User: What surface does this nanobody cover on its target, an AraC-type arabinose-binding/dimerisation domain-containing protein from Bacilli?

Target: MQVISTPYVLNERKKQAGKVFETSKAQVLNIQLKSGESIPDHFADCDVLIIVRSGIVSFTVNDETVELTSESLLHMEPKELHSLTAKEDADVVVVKIK

Starting binder: EVQLVESGGGLVQPGGSLRLSCAASGFTSSILMSAWYRQAPGKGRELVAGILRSGSIYYADSVKGRFTISRDNAKNTLYLQMNSLRPEDTAVYYCAAEAADPRDPGNFEYYWGQGTLVTVSS

A model of the two together, with the target as the first chain:
Amino acid sequence: MQVISTPYVLNERKKQAGKVFETSKAQVLNIQLKSGESIPDHFADCDVLIIVRSGIVSFTVNDETVELTSESLLHMEPKELHSLTAKEDADVVVVKIK
Amino acid sequence: EVQLVESGGGLVQPGGSLRLSCAASGFTSSILMSAWYRQAPGKGRELVAGILRSGSIYYADSVKGRFTISRDNAKNTLYLQMNSLRPEDTAVYYCAAEAADPRDPGNFEYYWGQGTLVTVSS
């Protein structure tokens, strides 16, 4: 059993995006963005689940834009082009399924 | 300091070819993604082609079959071979890399070159 620490950092920086956990089957990232900050278009070579822990995030996937909060999940297939922008200070967990 | 320096842009006729190069220096950790973006006048910056550390490659639909991304790890250089060029490929092309921040390796950042202009016109 392992407790993975993902402390809130947006009092000190505008953006944090990094790996917090990895096994042979999954990689977990934590992304925290101040309102208005964004991550440019990118892709992954695996299935991806997006979980918003707090805030509001606008995701654009293959030219289609959706808004995520803590009440919804987003799934993306391998090689789906995506970008995101925080509409409010946001804390996001990304699970890459290998 | 991290630097990405593009070269190989220029003026070319429709149907022509260009090869863009991007020399990378100052990275102290592995690069997670290397990519070419472009920005046409009055438009946003779009991903043209990308290659992940795993070797997985993405191409925008508008360039598939015409452009080839490659990298030479021994030279720390990323390439974009552009064939069958069209006027709509006219843009500033930017080399980009996603890599861990040297001062905080748990945090990933995007690094950008200054851009190289490609003009396709008769």
């Amino acid at each position: 059993m392992q407790v993975i620490s993902t402390p809130y950092v947006l009092n000190e920086r505008k953006k944090q995006a990094g790996k917090v956990f990895e096994t042979s089957k999954a990689q977990v990232l934590n992304i925290q963005l101040k309102s208005g900050e964004s991550i440019p278009d990118h892709f992954a070579d695996c299935d991806v689940l997006i979980i918003v822990r707090s805030g509001i995030v606008s995701f654009t996937v293959n030219d289609e834009t959706v808004e995520l909060t803590s009440e919804s999940l987003l799934h993306m297939e391998p090689k789906e082009l995506h970008s995101l922008t925080a509409k409010e200070d946001a804390d996001v967990v990304v699970v890459k399924i290998k | 300091e991290v630097q990405l320096v593009e070269s190989g842009g220029g003026l070319v006729q429709p149907g022509g070819s260009l090869r863009l190069s991007c020399a990378a220096s100052g990275f102290t950790s592995s690069i997670l993604m290397s990519a070419w973006y472009r920005q046409a006048p009055g438009k946003g910056r779009e991903l043209v082609a990308g290659i992940l550390r795993s070797g997985s490659i993405y191409y925008a639909d508008s360039v598939k079959g015409r452009f080839t991304i490659s990298r030479d790890n021994a030279k720390n250089t990323l390439y974009l071979q552009m064939n069958s060029l069209r006027p709509e490929d006219t843009a500033v092309y930017y080399c980009a890399a996603e890599a861990a921040d040297p001062r905080d390796p748990g945090n990933f950042e995007y690094y950008w070159g200054q851009g190289t202009l490609v003009t396709v016109s008769s």

Reply: It covers strands around target residues 16–19 and L29, and loops carrying residues 40–45, K79 and L81. The binder's CDR3 meets the strands, while CDR2 and the framework lie against the loops. Numbering is sequential along each chain, not an antibody scheme. All structures and binding effects here are computed, not measured.

User: Call the best design so far the reference. Binder G106 grazes target A17, G18 and K19. Does G106A weaken or strengthen the grip?

Reply: Neither, as predicted. Alanine stays equally peripheral, although binder Y110 gains a hydrogen bond to target H42.

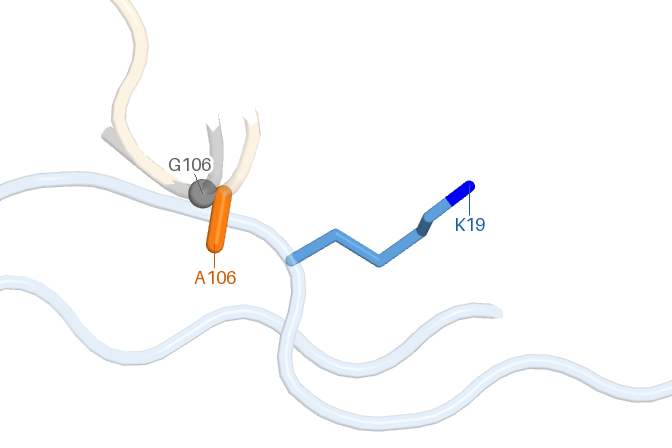
G106A beside target K19, with the old side chain gray, the new one orange and the target blue. Here and below, any dashes link polar atoms that lie close in one sampled model; some don't hold up in repeat predictions, and the text doesn't count them.

User: Binder S56 touches target D45, I57's backbone bonds to target K79, and D104 forms a salt bridge with target R13. Is S56L+I57L+D104K stronger than the reference?

Reply: No, it is predicted to be far weaker. L56 reaches target F43, D45 and K79, but L57 loses the backbone bond and K104 brings positive charge beside target R13. Either could contribute.

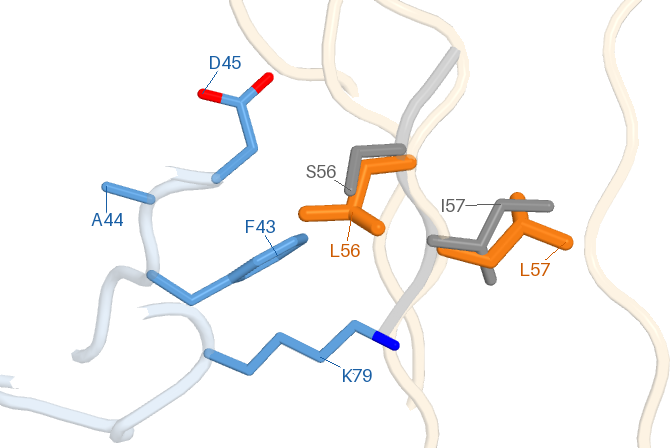
S56L+I57L near target F43, D45 and K79.

User: Suppose S56T+D104E+G106A is introduced, at positions facing target D45, R13 and residues 17–19. What happens?

Reply: Little change is expected. T56 hydrogen-bonds to target D45 and E104 keeps the salt bridge, so these conservative changes probably preserve the existing chemistry.

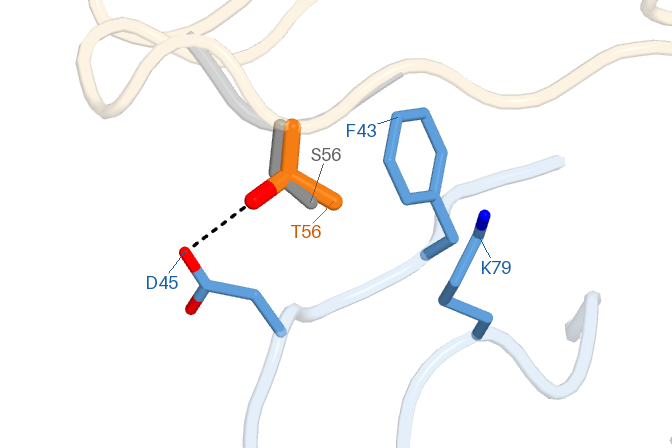
S56T with target F43, D45 and K79.

User: Binder G50 skims target F43, S56 touches target D45, and F108 rests on target G18 and L29 while pairing backbones with A17. Should I prioritize G50L+S56F+F108W?

Reply: No, predicted binding falls sharply. The binder cannot be placed reliably, so no contacts explain it. Crowding from larger side chains is one possibility.

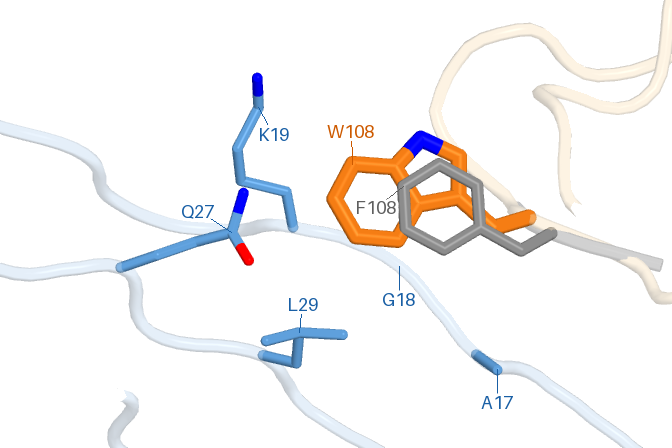
F108W with target A17, G18 and L29.

User: Binder Y58 lies against target F43 and L81, while S56 and D104 meet target D45 and R13. Does S56I+Y58K+D104R loosen or tighten the grip?

Reply: It loosens the modelled grip. K58 keeps those neighbors and bonds to target K79's backbone, but R104 replaces attraction to target R13 with likely repulsion. No single change is isolated.

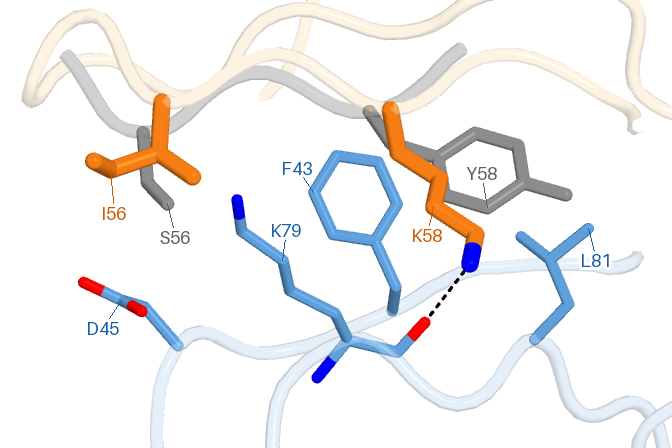
S56I+Y58K among target F43, D45, K79 and L81.

User: Is S56L+G106D+F108N stronger? The old residues touch target D45, skim the target strand and cover target G18 and L29, respectively.

Reply: No, it is computed to be weaker. N108 retains the backbone bond but leaves target G18 and L29. Losing the ring's nonpolar surface is a plausible cause, though the other changes may contribute.

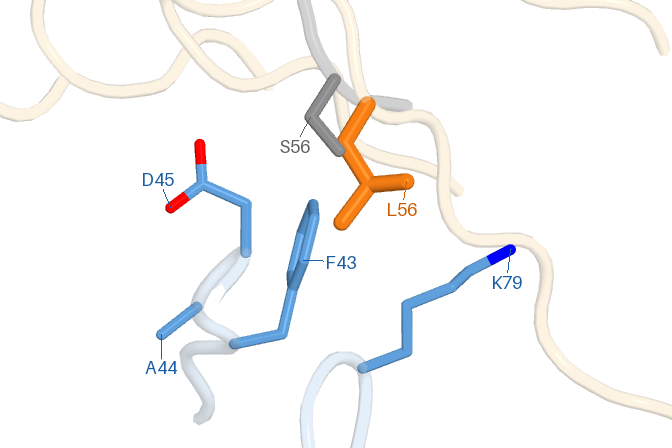
S56L beside target F43, D45 and K79.

User: Suppose Y58A removes the ring lying against target F43 and L81. What follows?

Reply: Predicted binding improves, making this the reference. A58 still touches target F43, binder Y37 gains contact with target P40, and binder L47's backbone bonds to target D41. The framework may settle better against that loop.

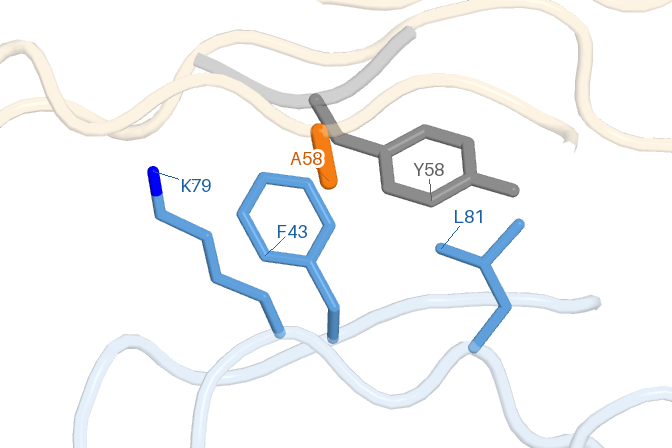
Y58A with target F43, K79 and L81.

User: Binder N107 touches target Q16 and bonds to A17's backbone, S56 meets target D45, and G106 skims the strand. Should I prioritize S56V+G106N+N107V?

Reply: Yes, expected binding rises, and these join Y58A in the reference. V56 contacts target D45 and K79, N106 pairs backbones with target K19, V107 keeps only the target Q16 contact, and binder Y110 bonds to target H42. Better strand pairing and packing may outweigh the accompanying loss of binder D104's salt bridge, but the credit cannot be divided.

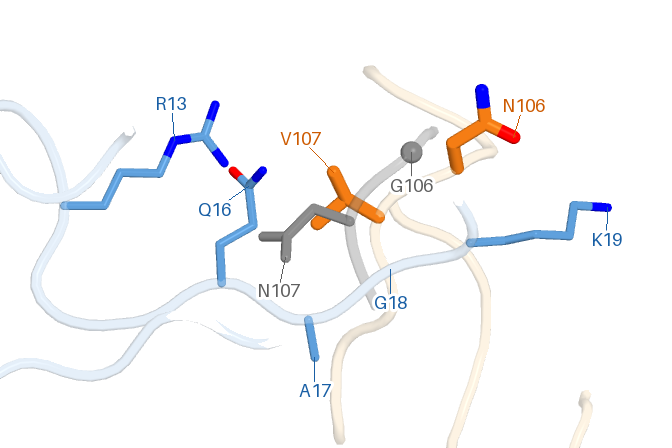
G106N+N107V along target Q16, A17, G18 and K19.

User: Binder L52 covers target F43, A44 and D45, N106 pairs with target K19, and F108 covers target G18, K19 and L29. Does L52V+N106E+F108R weaken or strengthen binding?

Reply: It greatly weakens predicted binding. Both strand backbone bonds persist, but V52 loses target A44, and R108, despite bonding to target Q27, leaves G18 and K19 and approaches K96. Poorer packing and charge repulsion are likely contributors.

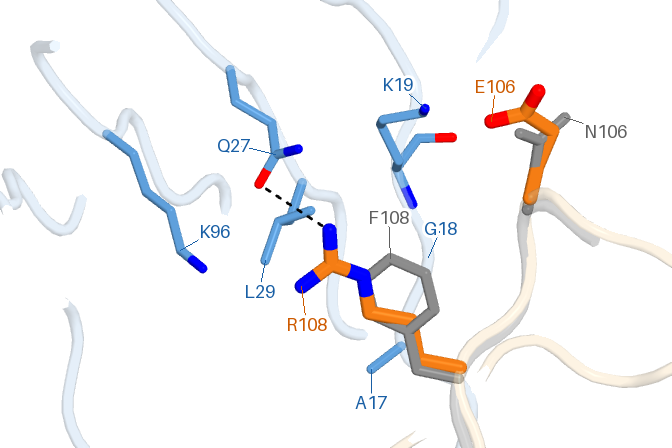
N106E+F108R near target K19, Q27, L29 and K96.

User: Is L52Y alone, over target F43, A44 and D45, stronger than the reference?

Reply: No, it is modelled as much weaker. Tyrosine keeps those contacts and adds hydrogen bonds to target H42 and F43's backbone, so the contacts do not explain the loss. The site may fit leucine's shape closely.

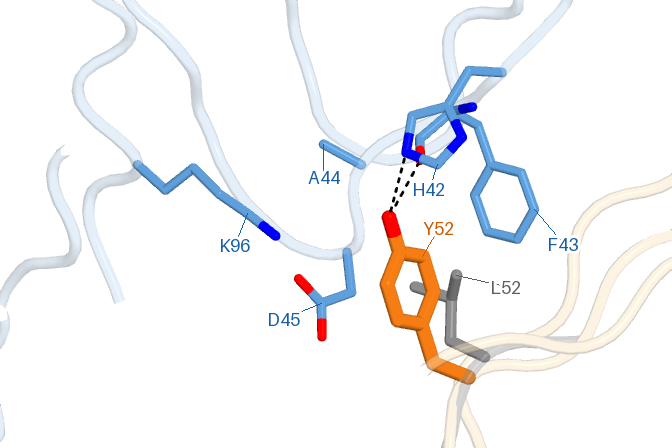
L52Y against target H42, F43, A44 and D45.

User: Binder R103 and D104 have no lasting target contact, while F108 covers the strands. What would R103V+D104R+F108Y do?

Reply: Predicted binding hardly moves. V103 stays clear and R104 nears target R13. Y108 reproduces phenylalanine's contacts, probably because the ring remains.

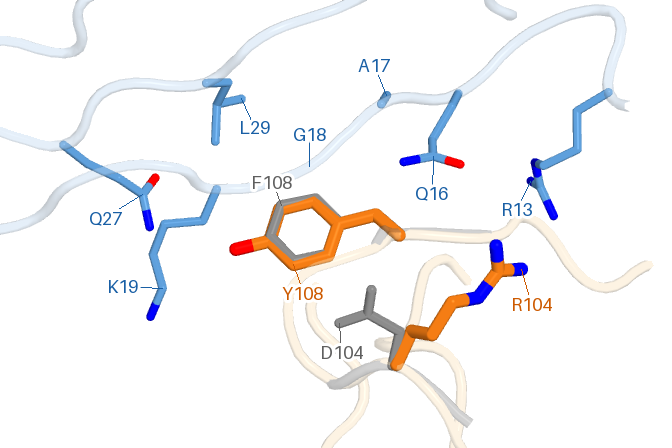
D104R+F108Y near target R13, G18, K19 and L29.

User: Binder A58 touches target F43 and K79, Y59 grazes target L81, and F108 covers the strands. Should I prioritize A58W+Y59T+F108W?

Reply: There is no particular reason, as computed binding is similar. W108 keeps the strand contacts, T59 sits clear, and W58 meets target F43 and L81. The framework contacts gained with Y58A disappear, so either they are dispensable or something here compensates.

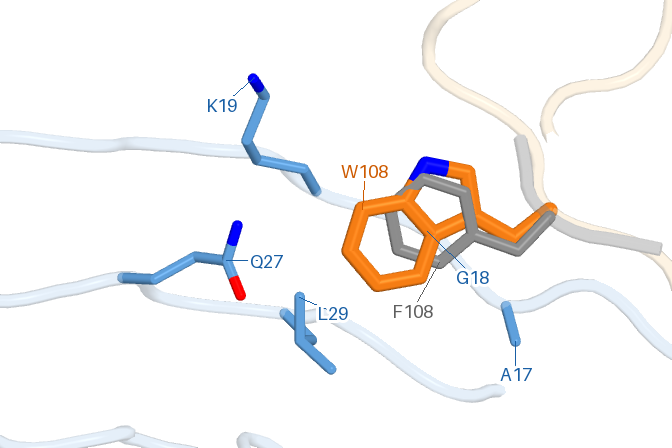
F108W over target G18, K19 and L29.

User: Binder Y110 rests on target P40 and bonds to H42. Does Y110F weaken or strengthen the grip?

Reply: Neither, by prediction. F110 keeps the proline contact without the hydrogen bond, suggesting the hydroxyl adds little.

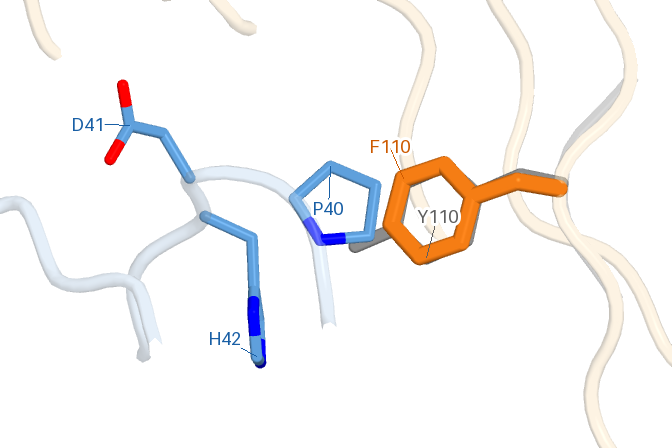
Y110F beside target P40 and H42.

User: Is F108Y alone, where the ring covers target G18, K19 and L29, stronger?

Reply: No, it is predicted to be equivalent. Tyrosine loses target K19 but keeps G18, L29 and the A17 backbone bond, which apparently suffices.

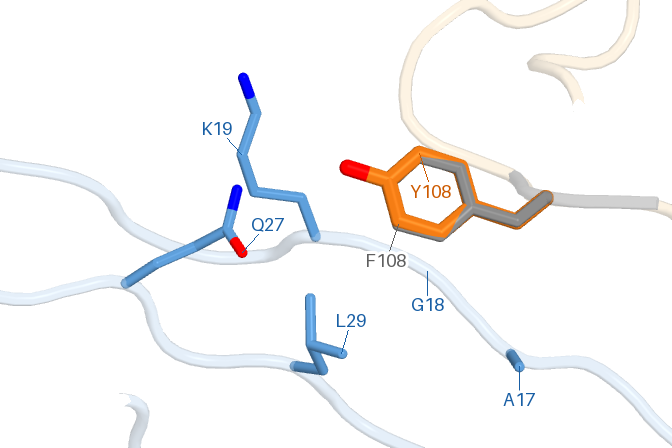
F108Y with target A17, G18, K19 and L29.

User: Suppose this round brings only D104R, where aspartate has no stable partner. What happens?

Reply: Little change is expected. R104 bonds to target Q16 while approaching R13. With the salt bridge already gone, reversing the charge may cost little.

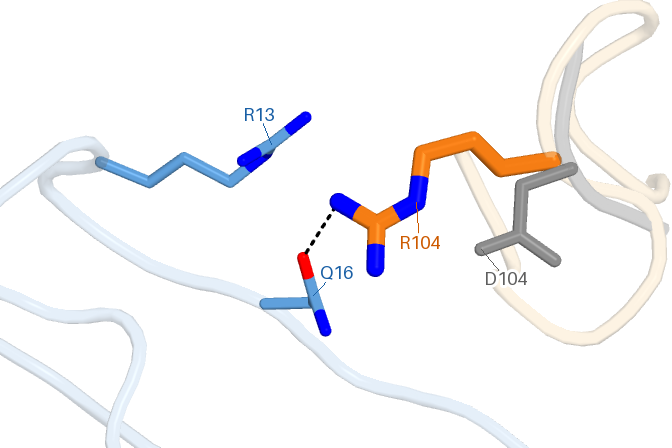
D104R near target R13 and Q16.

User: Binder S29 makes no persistent target contact. Should I prioritize S29A?

Reply: Predicted binding is essentially unchanged, so there is no reason to. Alanine also stays off the interface, which probably explains it.

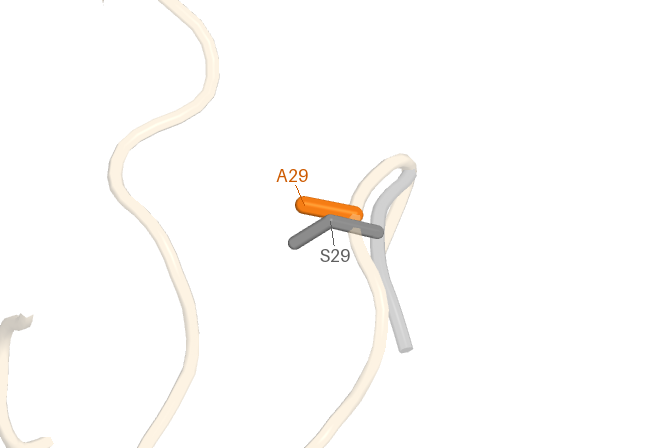
S29A, with no target residue near enough to draw.

User: Binder A100 has no steady partner, F108 covers the strands, and Y110 meets target P40 and H42. Does A100E+F108Y+Y110F loosen or tighten the grip?

Reply: Neither, as modelled. E100 finds no partner and both rings keep their packing, so the essentials seem intact.

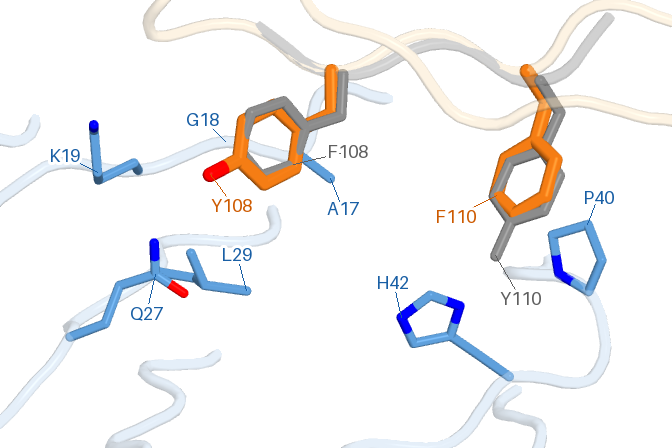
F108Y+Y110F near target G18, L29, P40 and H42.

User: Is Y110D, removing the ring beside target P40 and H42, stronger than the reference?

Reply: No, computed binding is comparable. D110 only brushes them, while binder E98 gains a hydrogen bond to target H42, possibly compensating.

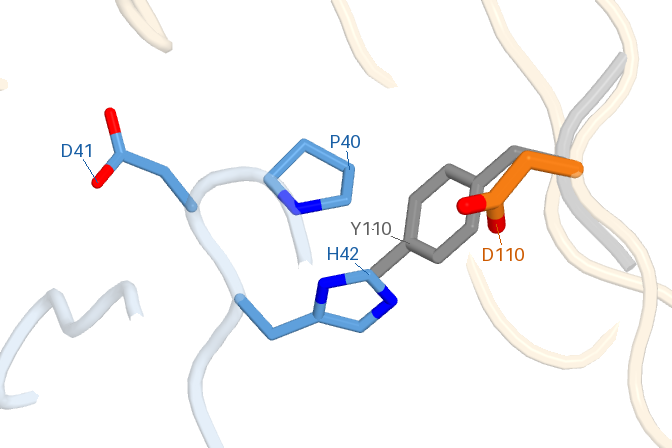
Y110D beside target P40, D41 and H42.

User: Suppose D104R+F108Y+Y110F changes the unpaired aspartate and the rings over target L29 and P40. What happens?

Reply: Predicted binding stays about level. R104 bonds to target Q16 near R13, and both rings stay seated, consistent with each change being tolerated alone.

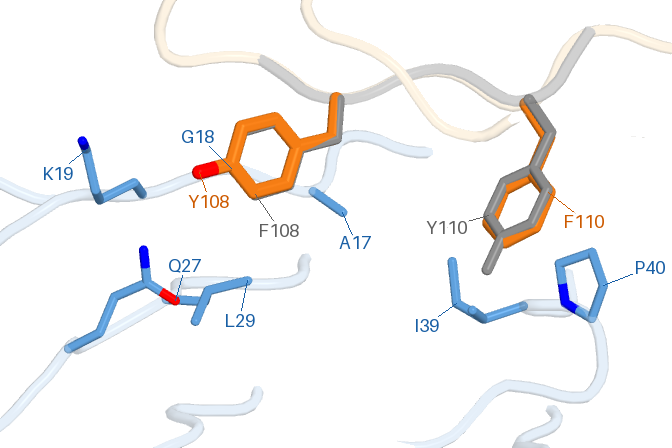
F108Y+Y110F with target K19, L29 and P40.

User: Which design comes out best, and what does this target want?

Reply: The best carries S56V+Y58A+G106N+N107V. It is predicted to bind far better than the start, with a confidently modelled interface.

Final binder: EVQLVESGGGLVQPGGSLRLSCAASGFTSSILMSAWYRQAPGKGRELVAGILRSGVIAYADSVKGRFTISRDNAKNTLYLQMNSLRPEDTAVYYCAAEAADPRDPNVFEYYWGQGTLVTVSS

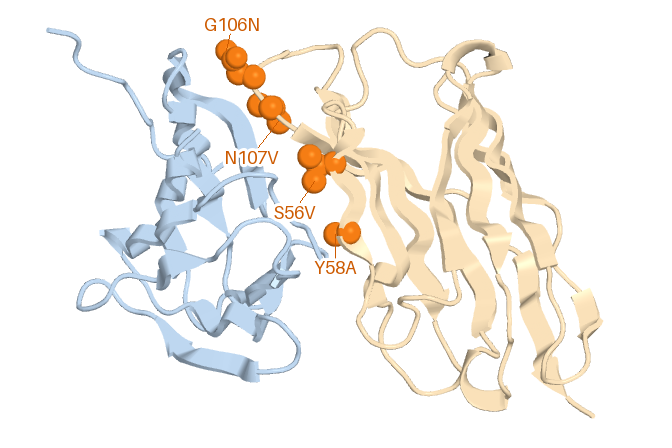
The final complex, with the target pale blue, the binder pale orange and side chains differing from the start as orange spheres.

Against the target's loops, the predictions favor leucine at binder position 52 and alanine over tyrosine at 58. Binder M33, Y37, L47, S54, I57 and W112 supply further contacts, though none is tested alone. Along the strands, they favor an aromatic ring at binder 108 and backbone pairing with target A17 and K19. Binder V56, N106 and V107 are favored as a set, and with them present, positions 104 and 110 tolerate quite different side chains.

The predictions argue against tyrosine at binder 52. Less certainly, because these changes come in combinations, they also discourage shortening 52, enlarging 50, losing 57's backbone bond, or placing asparagine or arginine at 108.